Side-chain edits in an antibody Fv modelled against a methyltransferase DNA-binding domain

The target was a gammaproteobacterial protein containing a methylated-DNA-[protein]-cysteine S-methyltransferase DNA-binding domain: MTDRTVFYQTLAGIPQGYYTSYGRLADLCGVHVRQVQAWLRTLPRDTELPWFRIINSQRKITEHPGAPRQYQRLAEEGLIPDDRGRFPLDRYWPTSAPAGQNIKETQVRS

The starting antibody Fv was: VH: QVQLKQSGPGLVQPGGSLSITCTVSGFSLTSYDVHWVRQSPGKGLEWLGVITDLGSTAYNTPFTSRLSINKDNSKSQVFFKMNSLQSNDTAIYYCARDNGPLYYNIDYWGQGTLVTVSA VL: DIQMTQSPVILSVSPGERVSFSCRASQSIDDVLHWYQQRTNGSPRLLIKYASILESGIPSRFSGSGSGTDFTLSINSVESEDIADYYCQQNLLTKATFGAGTKLELK

Predicted structure:
Amino acid sequence: MTDRTVFYQTLAGIPQGYYTSYGRLADLCGVHVRQVQAWLRTLPRDTELPWFRIINSQRKITEHPGAPRQYQRLAEEGLIPDDRGRFPLDRYWPTSAPAGQNIKETQVRS
Amino acid sequence: QVQLKQSGPGLVQPGGSLSITCTVSGFSLTSYDVHWVRQSPGKGLEWLGVITDLGSTAYNTPFTSRLSINKDNSKSQVFFKMNSLQSNDTAIYYCARDNGPLYYNIDYWGQGTLVTVSA
Amino acid sequence: DIQMTQSPVILSVSPGERVSFSCRASQSIDDVLHWYQQRTNGSPRLLIKYASILESGIPSRFSGSGSGTDFTLSINSVESEDIADYYCQQNLLTKATFGAGTKLELK
Repeated sequence: MTDRTVFYQTLAGIPQGYYTSYGRLADLCGVHVRQVQAWLRTLPRDTELPWFRIINSQRKITEHPGAPRQYQRLAEEGLIPDDRGRFPLDRYWPTSAPAGQNIKETQVRS
Repeated sequence: QVQLKQSGPGLVQPGGSLSITCTVSGFSLTSYDVHWVRQSPGKGLEWLGVITDLGSTAYNTPFTSRLSINKDNSKSQVFFKMNSLQSNDTAIYYCARDNGPLYYNIDYWGQGTLVTVSA
Repeated sequence: DIQMTQSPVILSVSPGERVSFSCRASQSIDDVLHWYQQRTNGSPRLLIKYASILESGIPSRFSGSGSGTDFTLSINSVESEDIADYYCQQNLLTKATFGAGTKLELK
């Protein structure tokens, strides 16, 4: 598969009612985060791909012209941010196994 | 075929109002944003505002008090109205489609409407 | 507001020559920069989106490069149909802004 095909399949595979970050999507696709950002920006307006399920690593939507659409699309899937604009941690995909949900993701540094 | 067709040219007296209808085809106003941009010899291309697929609007700051953009989704029409025109508002006015989910990516433009504000 | 500065104001070249258009932003706009062509009496036509992506139907002699604040549109072999004004436009922020344009003339 080409790198862009892997991106399309990974993006399409994010489950409804879940979201991920640019960095995690880049890790899953095996590319630099700037490549994921560029691919997301160039999706057509009528894409069926769930571009709106990608937010920043602080679990917030960053200001951009499409942010109102992104809030609406996530809300339609039951994803509502808290008073600080953060989306629920238990919907951050891929999820860890529920047990031991705090802490220790240490071994890799990048 | 994506098309944006604008109502014809206008002559406006100083202090008068301008109304332009942009009729779109080949896409739905419930799925795309429409922008308004004008072009004059002195100022070049100047972004005026946008009406989104959701019906919300944003206007360039100098125009907020005298510009309104509305639409009728079922008629595929976008309505541009500007009040209190002066001679420096003489320009070609365009409506244009935005094809980007995240950032503006204006891809199709109307033919333009020449508006002259008489001295 | 983000200001877009285009240079030069006019480019005069012979057919078949390579030409480059410069656009500079007053602050970083990443790659959210688009290029438009406007022929006399015509409407703007999208050429390049996101600094470097050629719009469908645009000849491959057109290309774009840059990110951050400095951007370039190039035509690798100018043809007579390329006589036009060329504009850059940023939209990283909600308020889009355009450069003042560069006129291309053939000599």

The target site combined helical residues, including Leu40, Arg41, Thr42, Trp51, Arg69 and Gln72, with loop residues at Leu43–Thr47, His64 and Pro65. All structures and outcomes were computed rather than measured. Numbering is sequential along each chain, and antibody residues are labelled heavy or light. Each variant was compared with the reference, the best design up to that point. The first reference was the starting Fv, which could not be docked reliably.

1. The interface after heavy Leu102Met, in CDR-H3, was predicted to be more stable. A defined pose emerged, with the methionine lying against target Leu40, Trp51 and His64 and its backbone hydrogen-bonding to His64 and Gly66. A flexible, unbranched side chain probably fitted this largely hydrophobic patch better than leucine. The variant became the reference.

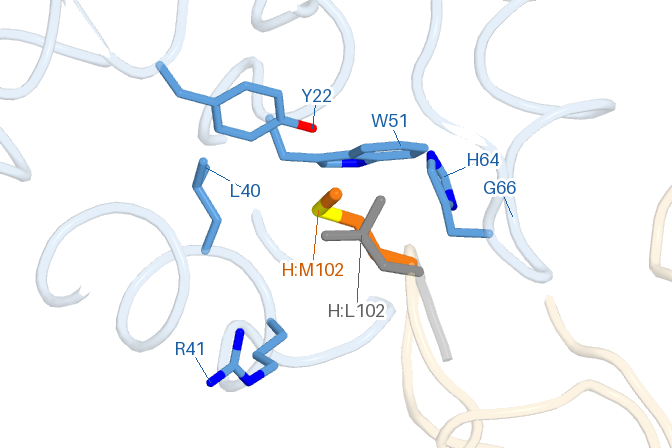
Heavy Leu102Met near target Leu40, Trp51, His64 and Gly66, with the old side chain gray, the new one orange and target residues blue. The close-ups each come from a single predicted structure, whose polar contacts are dashed; a bond that most other predictions lack is treated as absent in the text.

2. With heavy Tyr103His, the predicted result was a large loss of binding. This CDR-H3 tyrosine had rested against target Arg41, His64 and Pro65, and the variant had no reliable pose. In this reference, the smaller, more polar ring may have offered too little packing surface.

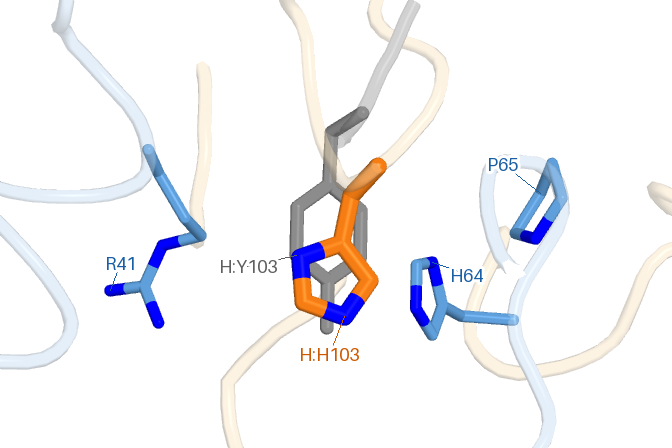
Heavy Tyr103His beside target Arg41, His64 and Pro65.

3. The computed effect of heavy Ser31Gly with heavy Asp53Gly was strongly negative, and the binding pose became uncertain. Ser31, in CDR-H1, had only grazed target Arg45, whereas Asp53, in CDR-H2, had formed salt bridges with target Arg45 and Arg69. Losing the carboxylate was the likelier cause, although the edits were not separated.

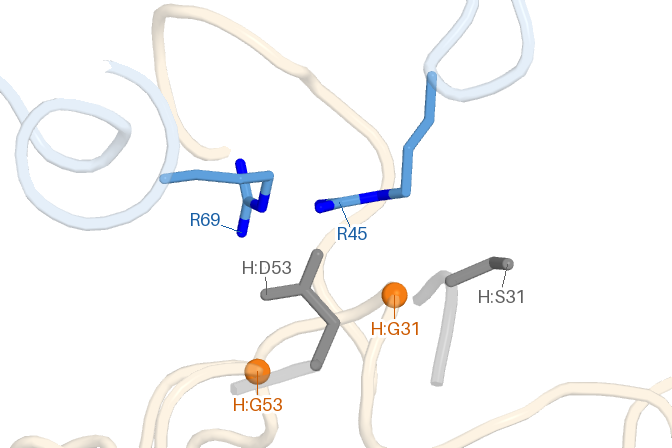
Heavy Ser31Gly and Asp53Gly with target Arg45 and Arg69.

4. Bearing heavy Tyr104Phe, the Fv was predicted to bind much less strongly. The CDR-H3 tyrosine had packed against target Pro65, and no dependable pose remained. Phenylalanine lacks only the hydroxyl, which had no identified hydrogen bond to the target, so the contacts did not explain the loss.

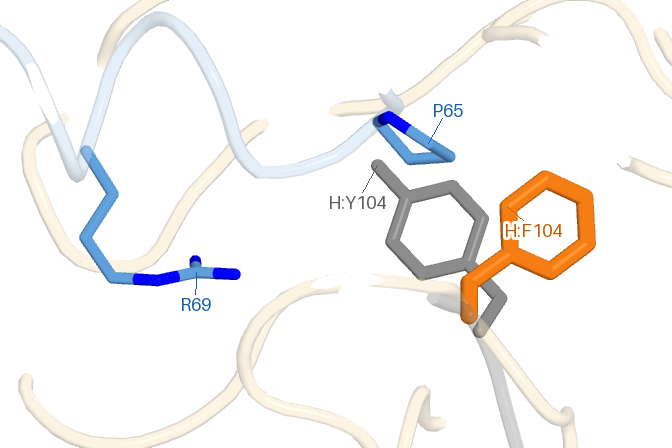
Heavy Tyr104Phe near target Pro65 and Arg69.

5. The interface after heavy Tyr103Arg and light Thr94Ala was modelled as far less stable, with no settled pose. Heavy Tyr103 had covered target Arg41, His64 and Pro65, while light Thr94, in CDR-L3, had merely brushed Pro65. Replacing a ring with a positive charge beside target Arg41 may have been unfavorable, but neither edit was isolated.

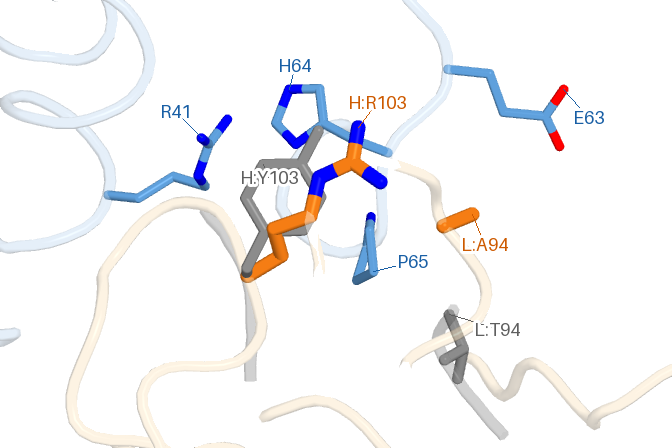
Heavy Tyr103Arg and light Thr94Ala near target Arg41, Glu63, His64 and Pro65.

6. When the Fv took on heavy Asp33Ile and light Asp31Asn, the expected result was a severe loss of binding. Heavy Asp33, in CDR-H1, had formed a salt bridge with target Arg69, and light Asp31, in CDR-L1, another with target Arg41. The variant could not be placed reliably, probably because neutral side chains could not sustain these pairings. Each edit's share was unknown.

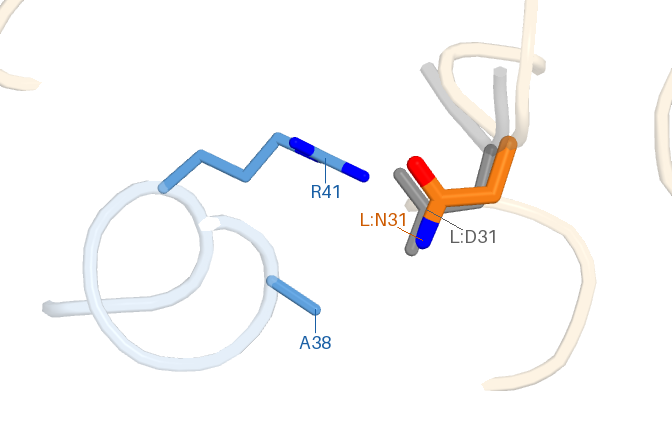
Light Asp31Asn near target Ala38 and Arg41, with the variant laid onto the earlier design's pose.

7. The predicted effect of heavy Pro101Val with light Tyr50Phe was positive. Valine kept the proline's packing against target Leu43, Arg45 and Trp51 and its backbone hydrogen bond to Arg69, but no longer packed against Pro44. In CDR-L2, light Phe50 still lay against target Arg41 and Thr42, without the tyrosine's hydrogen bond to the Arg41 backbone. The backbone of heavy Gly100 gained a hydrogen bond to target Arg45. Removing the proline may have let CDR-H3 settle, although credit could not be divided. Both edits entered the reference.

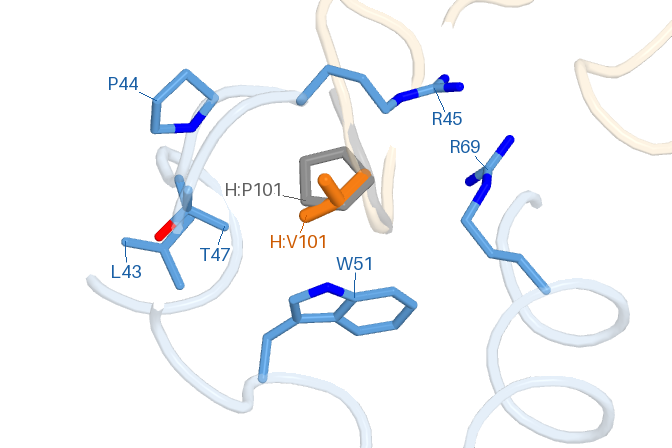
Heavy Pro101Val among target Leu43, Pro44, Arg45, Trp51 and Arg69.

8. Carrying heavy Asp53Ser and heavy Tyr103Trp, the Fv bound less strongly in the prediction. Tryptophan retained the tyrosine's contacts with target Arg41, His64 and Pro65. Serine made only marginal contact with target Arg45 and Arg69, where aspartate had formed salt bridges. The missing charge was the more evident explanation, though a cost from the larger ring was not excluded.

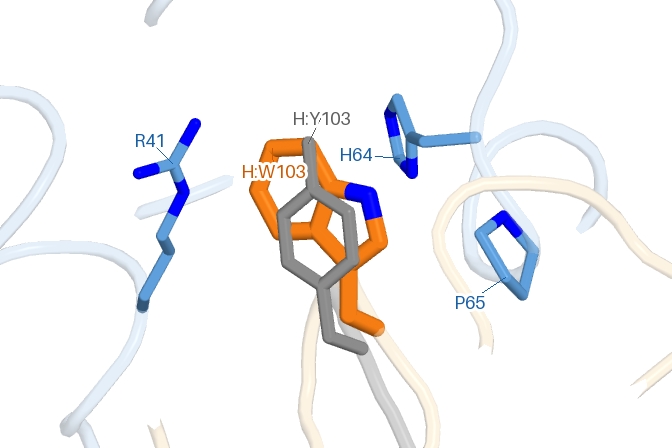
Heavy Tyr103Trp beside target Arg41, His64 and Pro65.

9. The interface after heavy Gly100Ala and heavy Tyr104Ile was predicted to be about as stable as before. Alanine preserved the backbone hydrogen bond to target Arg45, isoleucine took over the packing against target Pro65, and heavy Val101 gained a backbone hydrogen bond with target Leu43. An added methyl and a nonaromatic side chain thus appeared tolerable together. The reference was unchanged.

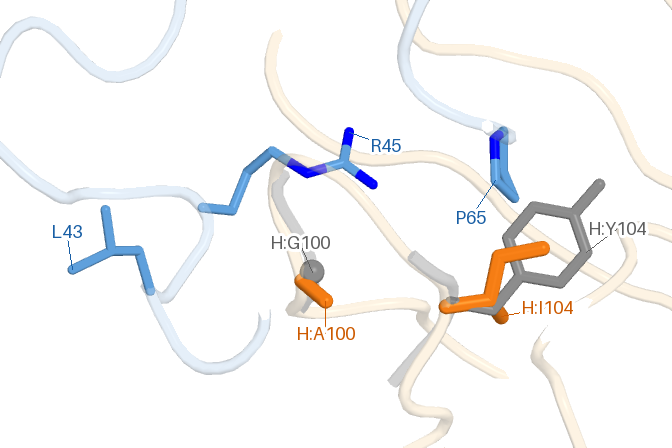
Heavy Gly100Ala and Tyr104Ile with target Leu43, Arg45 and Pro65.

10. With heavy Asp53Arg and heavy Leu54Pro, the computed result was a large loss of binding, and no credible pose was found. Asp53 had paired with target Arg45 and Arg69, and Leu54 had packed against target Gln72. Charge reversal probably turned attraction into repulsion, and proline may also have distorted CDR-H2.

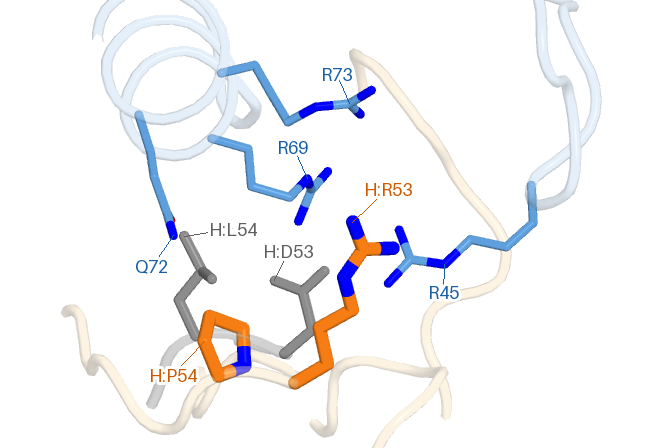
Heavy Asp53Arg and Leu54Pro near target Arg45, Arg69, Gln72 and Arg73.

11. The modelled effect of heavy Tyr103His with light Asn91Gly was positive. Histidine kept the packing against target Arg41 and Pro65 but not His64, while light position 91, in CDR-L3, only skimmed Pro65 before and after. These contacts did not explain the gain. The same histidine had fared badly in variant 2, so its effect apparently depended on the accompanying glycine, the edits from variant 7, or both. The pair was carried forward.

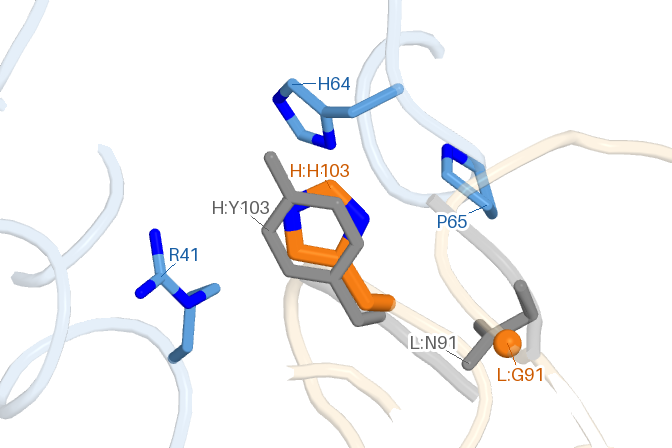
Heavy Tyr103His and light Asn91Gly near target Arg41, His64 and Pro65.

12. Bearing heavy Tyr32Phe and heavy Asp33Gly, the Fv was expected to bind far less strongly. Phenylalanine maintained the CDR-H1 ring's packing against target Arg45. Glycine made no persistent contact, whereas Asp33 had by now bridged both target Arg45 and Arg69. New packing of heavy Leu54 against target Pro68 and heavy Met102 against target Tyr22 did not compensate. This pointed to the lost carboxylate without isolating it.

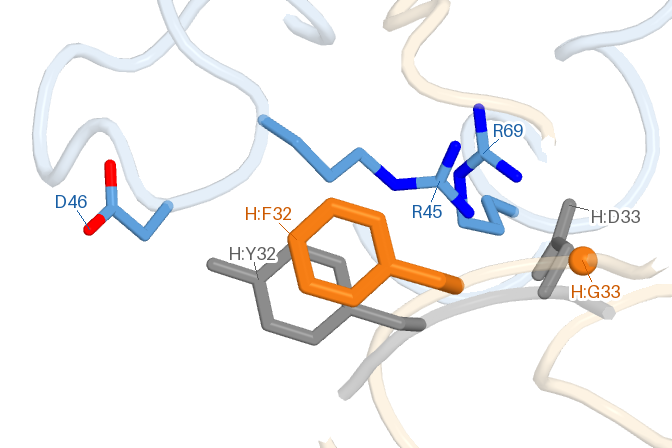
Heavy Tyr32Phe and Asp33Gly near target Arg45, Asp46 and Arg69.

13. The interface after heavy Tyr32Glu was predicted to be much less stable. Glutamate hardly reached target Arg45, against which the tyrosine had packed, and heavy Asn99 lost its backbone hydrogen bond with that arginine. Contacts were gained elsewhere, from heavy Asp53, Asp98 and Met102 to target Arg69, Arg45 and Tyr22, respectively. A ring's flat face apparently served better here than another negative charge, despite the neighboring arginine.

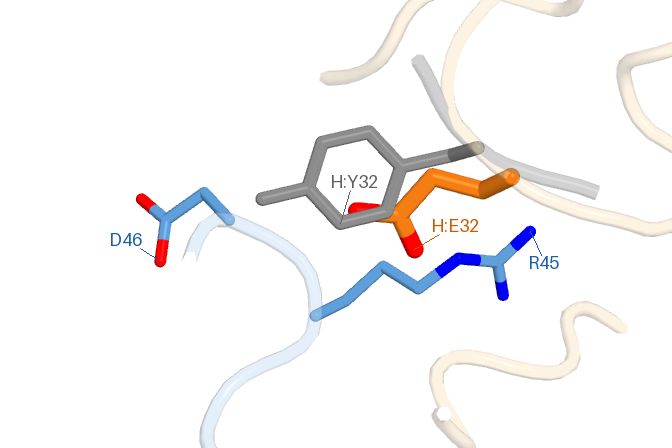
Heavy Tyr32Glu beside target Arg45 and Asp46.

14. When the Fv took on heavy Asp98Phe, the predicted result was an improvement in binding. The aspartate, early in CDR-H3, had grazed target Arg45, and phenylalanine made no lasting target contact. Heavy Asn99 now bonded to the Arg45 backbone through its side chain instead of its own backbone. Heavy Gly100 and Val101 lost their backbone hydrogen bonds to target Arg45 and Arg69, respectively. The contacts did not account for the gain, which may have reflected a change in loop shape. The variant became the reference.

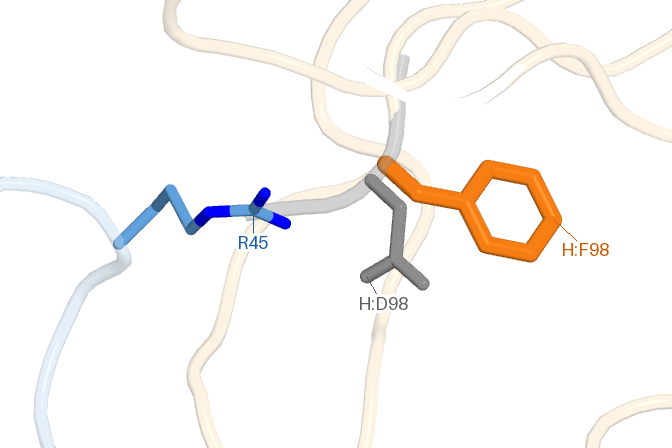
Heavy Asp98Phe with target Arg45.

15. The computed effect of heavy Ala58Ser was essentially neutral. Neither side chain at this CDR-H2 position made steady contact with the target, which probably explained the tolerance. Heavy Met102 gained packing against target Tyr22, but the edit was not retained.

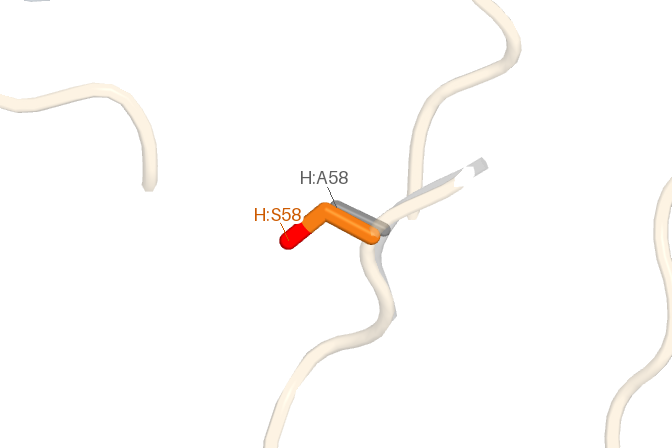
Heavy Ala58Ser, with no target residue close enough to be drawn.

16. Carrying heavy Asn99Arg and light Leu92Thr, the Fv was predicted to bind much less strongly and had no well-defined pose. Heavy Asn99 had hydrogen-bonded to the backbone of target Arg45, while light Leu92, in CDR-L3, had only brushed target Pro65. A long, positive side chain beside Arg45 was the likelier problem, although it was not tested alone.

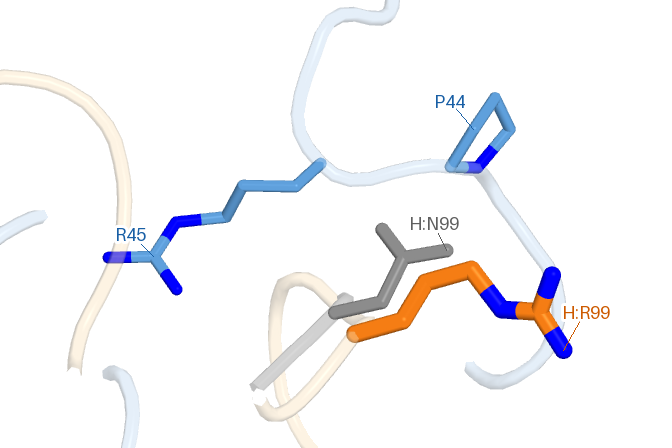
Heavy Asn99Arg near target Pro44 and Arg45.

17. The interface after heavy Gly100Lys was modelled as far less stable, with the pose left unresolved. Glycine had lightly contacted target Leu43, Pro44 and Arg45. Since alanine had been tolerated in variant 9, lysine's length or its charge near Arg45 was probably responsible.

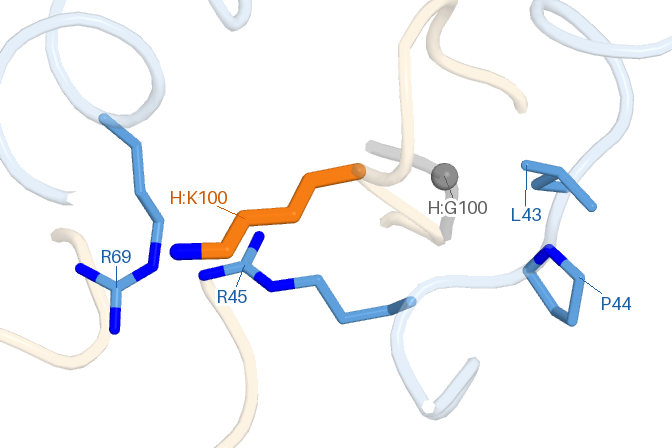
Heavy Gly100Lys near target Leu43, Pro44, Arg45 and Arg69, with the variant laid onto the earlier design's pose.

18. With heavy Tyr104Phe and light Leu93Arg, the expected result was little or no change in binding. Phenylalanine packed against target Pro65 as tyrosine had, and light position 93, in CDR-L3, stayed at the margin of Pro65. The contrast with variant 4 suggested that tolerance at heavy position 104 depended on the surrounding sequence. Neither edit was kept.

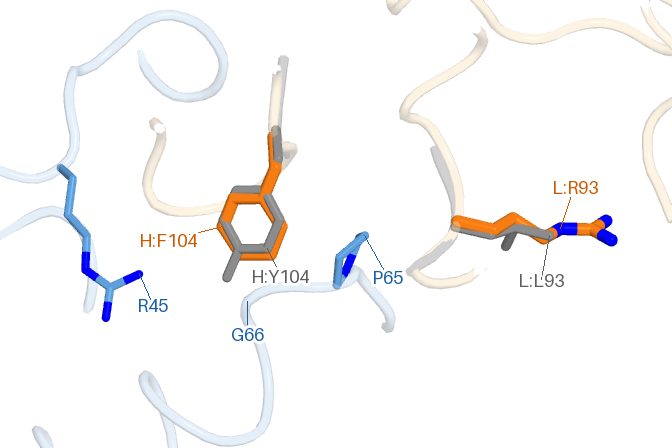
Heavy Tyr104Phe and light Leu93Arg near target Arg45, Pro65 and Gly66.

The best design was variant 14, which carried heavy Asp98Phe, Pro101Val, Leu102Met and Tyr103His with light Tyr50Phe and Asn91Gly. Its interface was modelled with confidence, and its predicted binding was far better than that of the starting Fv.

Its sequence was: VH: QVQLKQSGPGLVQPGGSLSITCTVSGFSLTSYDVHWVRQSPGKGLEWLGVITDLGSTAYNTPFTSRLSINKDNSKSQVFFKMNSLQSNDTAIYYCARFNGVMHYNIDYWGQGTLVTVSA VL: DIQMTQSPVILSVSPGERVSFSCRASQSIDDVLHWYQQRTNGSPRLLIKFASILESGIPSRFSGSGSGTDFTLSINSVESEDIADYYCQQGLLTKATFGAGTKLELK

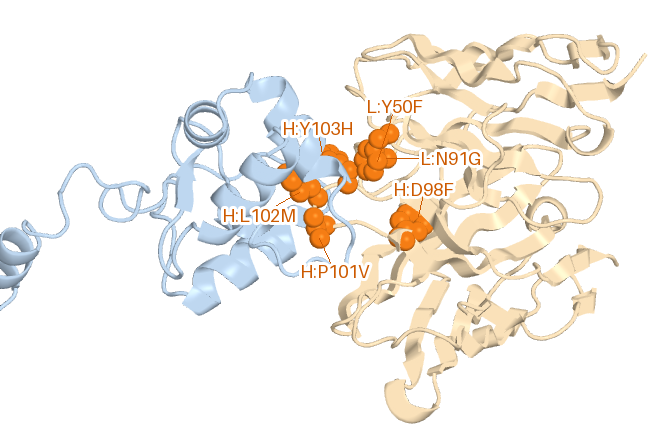
The whole final complex, with the target pale blue, the Fv pale orange and the side chains that differ from the start as orange spheres.

The predictions favored carboxylates facing the target's arginines: heavy Asp53 with Arg45 and Arg69, heavy Asp33 with Arg45, and light Asp31 with Arg41. Every variant removing one of these fared worse, although each carried a second edit. Target Arg45 was also served by a ring at heavy 32, a hydrogen-bonding asparagine at heavy 99 and a small residue at heavy 100.

The favored hydrophobic core placed heavy Met102 against target Leu40, Trp51 and His64, and heavy Val101 against target Leu43, Arg45 and Trp51. Rings at heavy 103 and light 50 covered target Arg41, and a ring or isoleucine at heavy 104 met target Pro65, with the choice at heavy 103 and 104 depending on context. Phenylalanine was preferred to aspartate at heavy 98, without touching the target. The predictions argued against losing the salt-bridging aspartates, replacing the heavy 32 ring with glutamate, or placing positive charge at heavy 53, 99, 100 or 103, though only at position 100 was such a charge tested alone.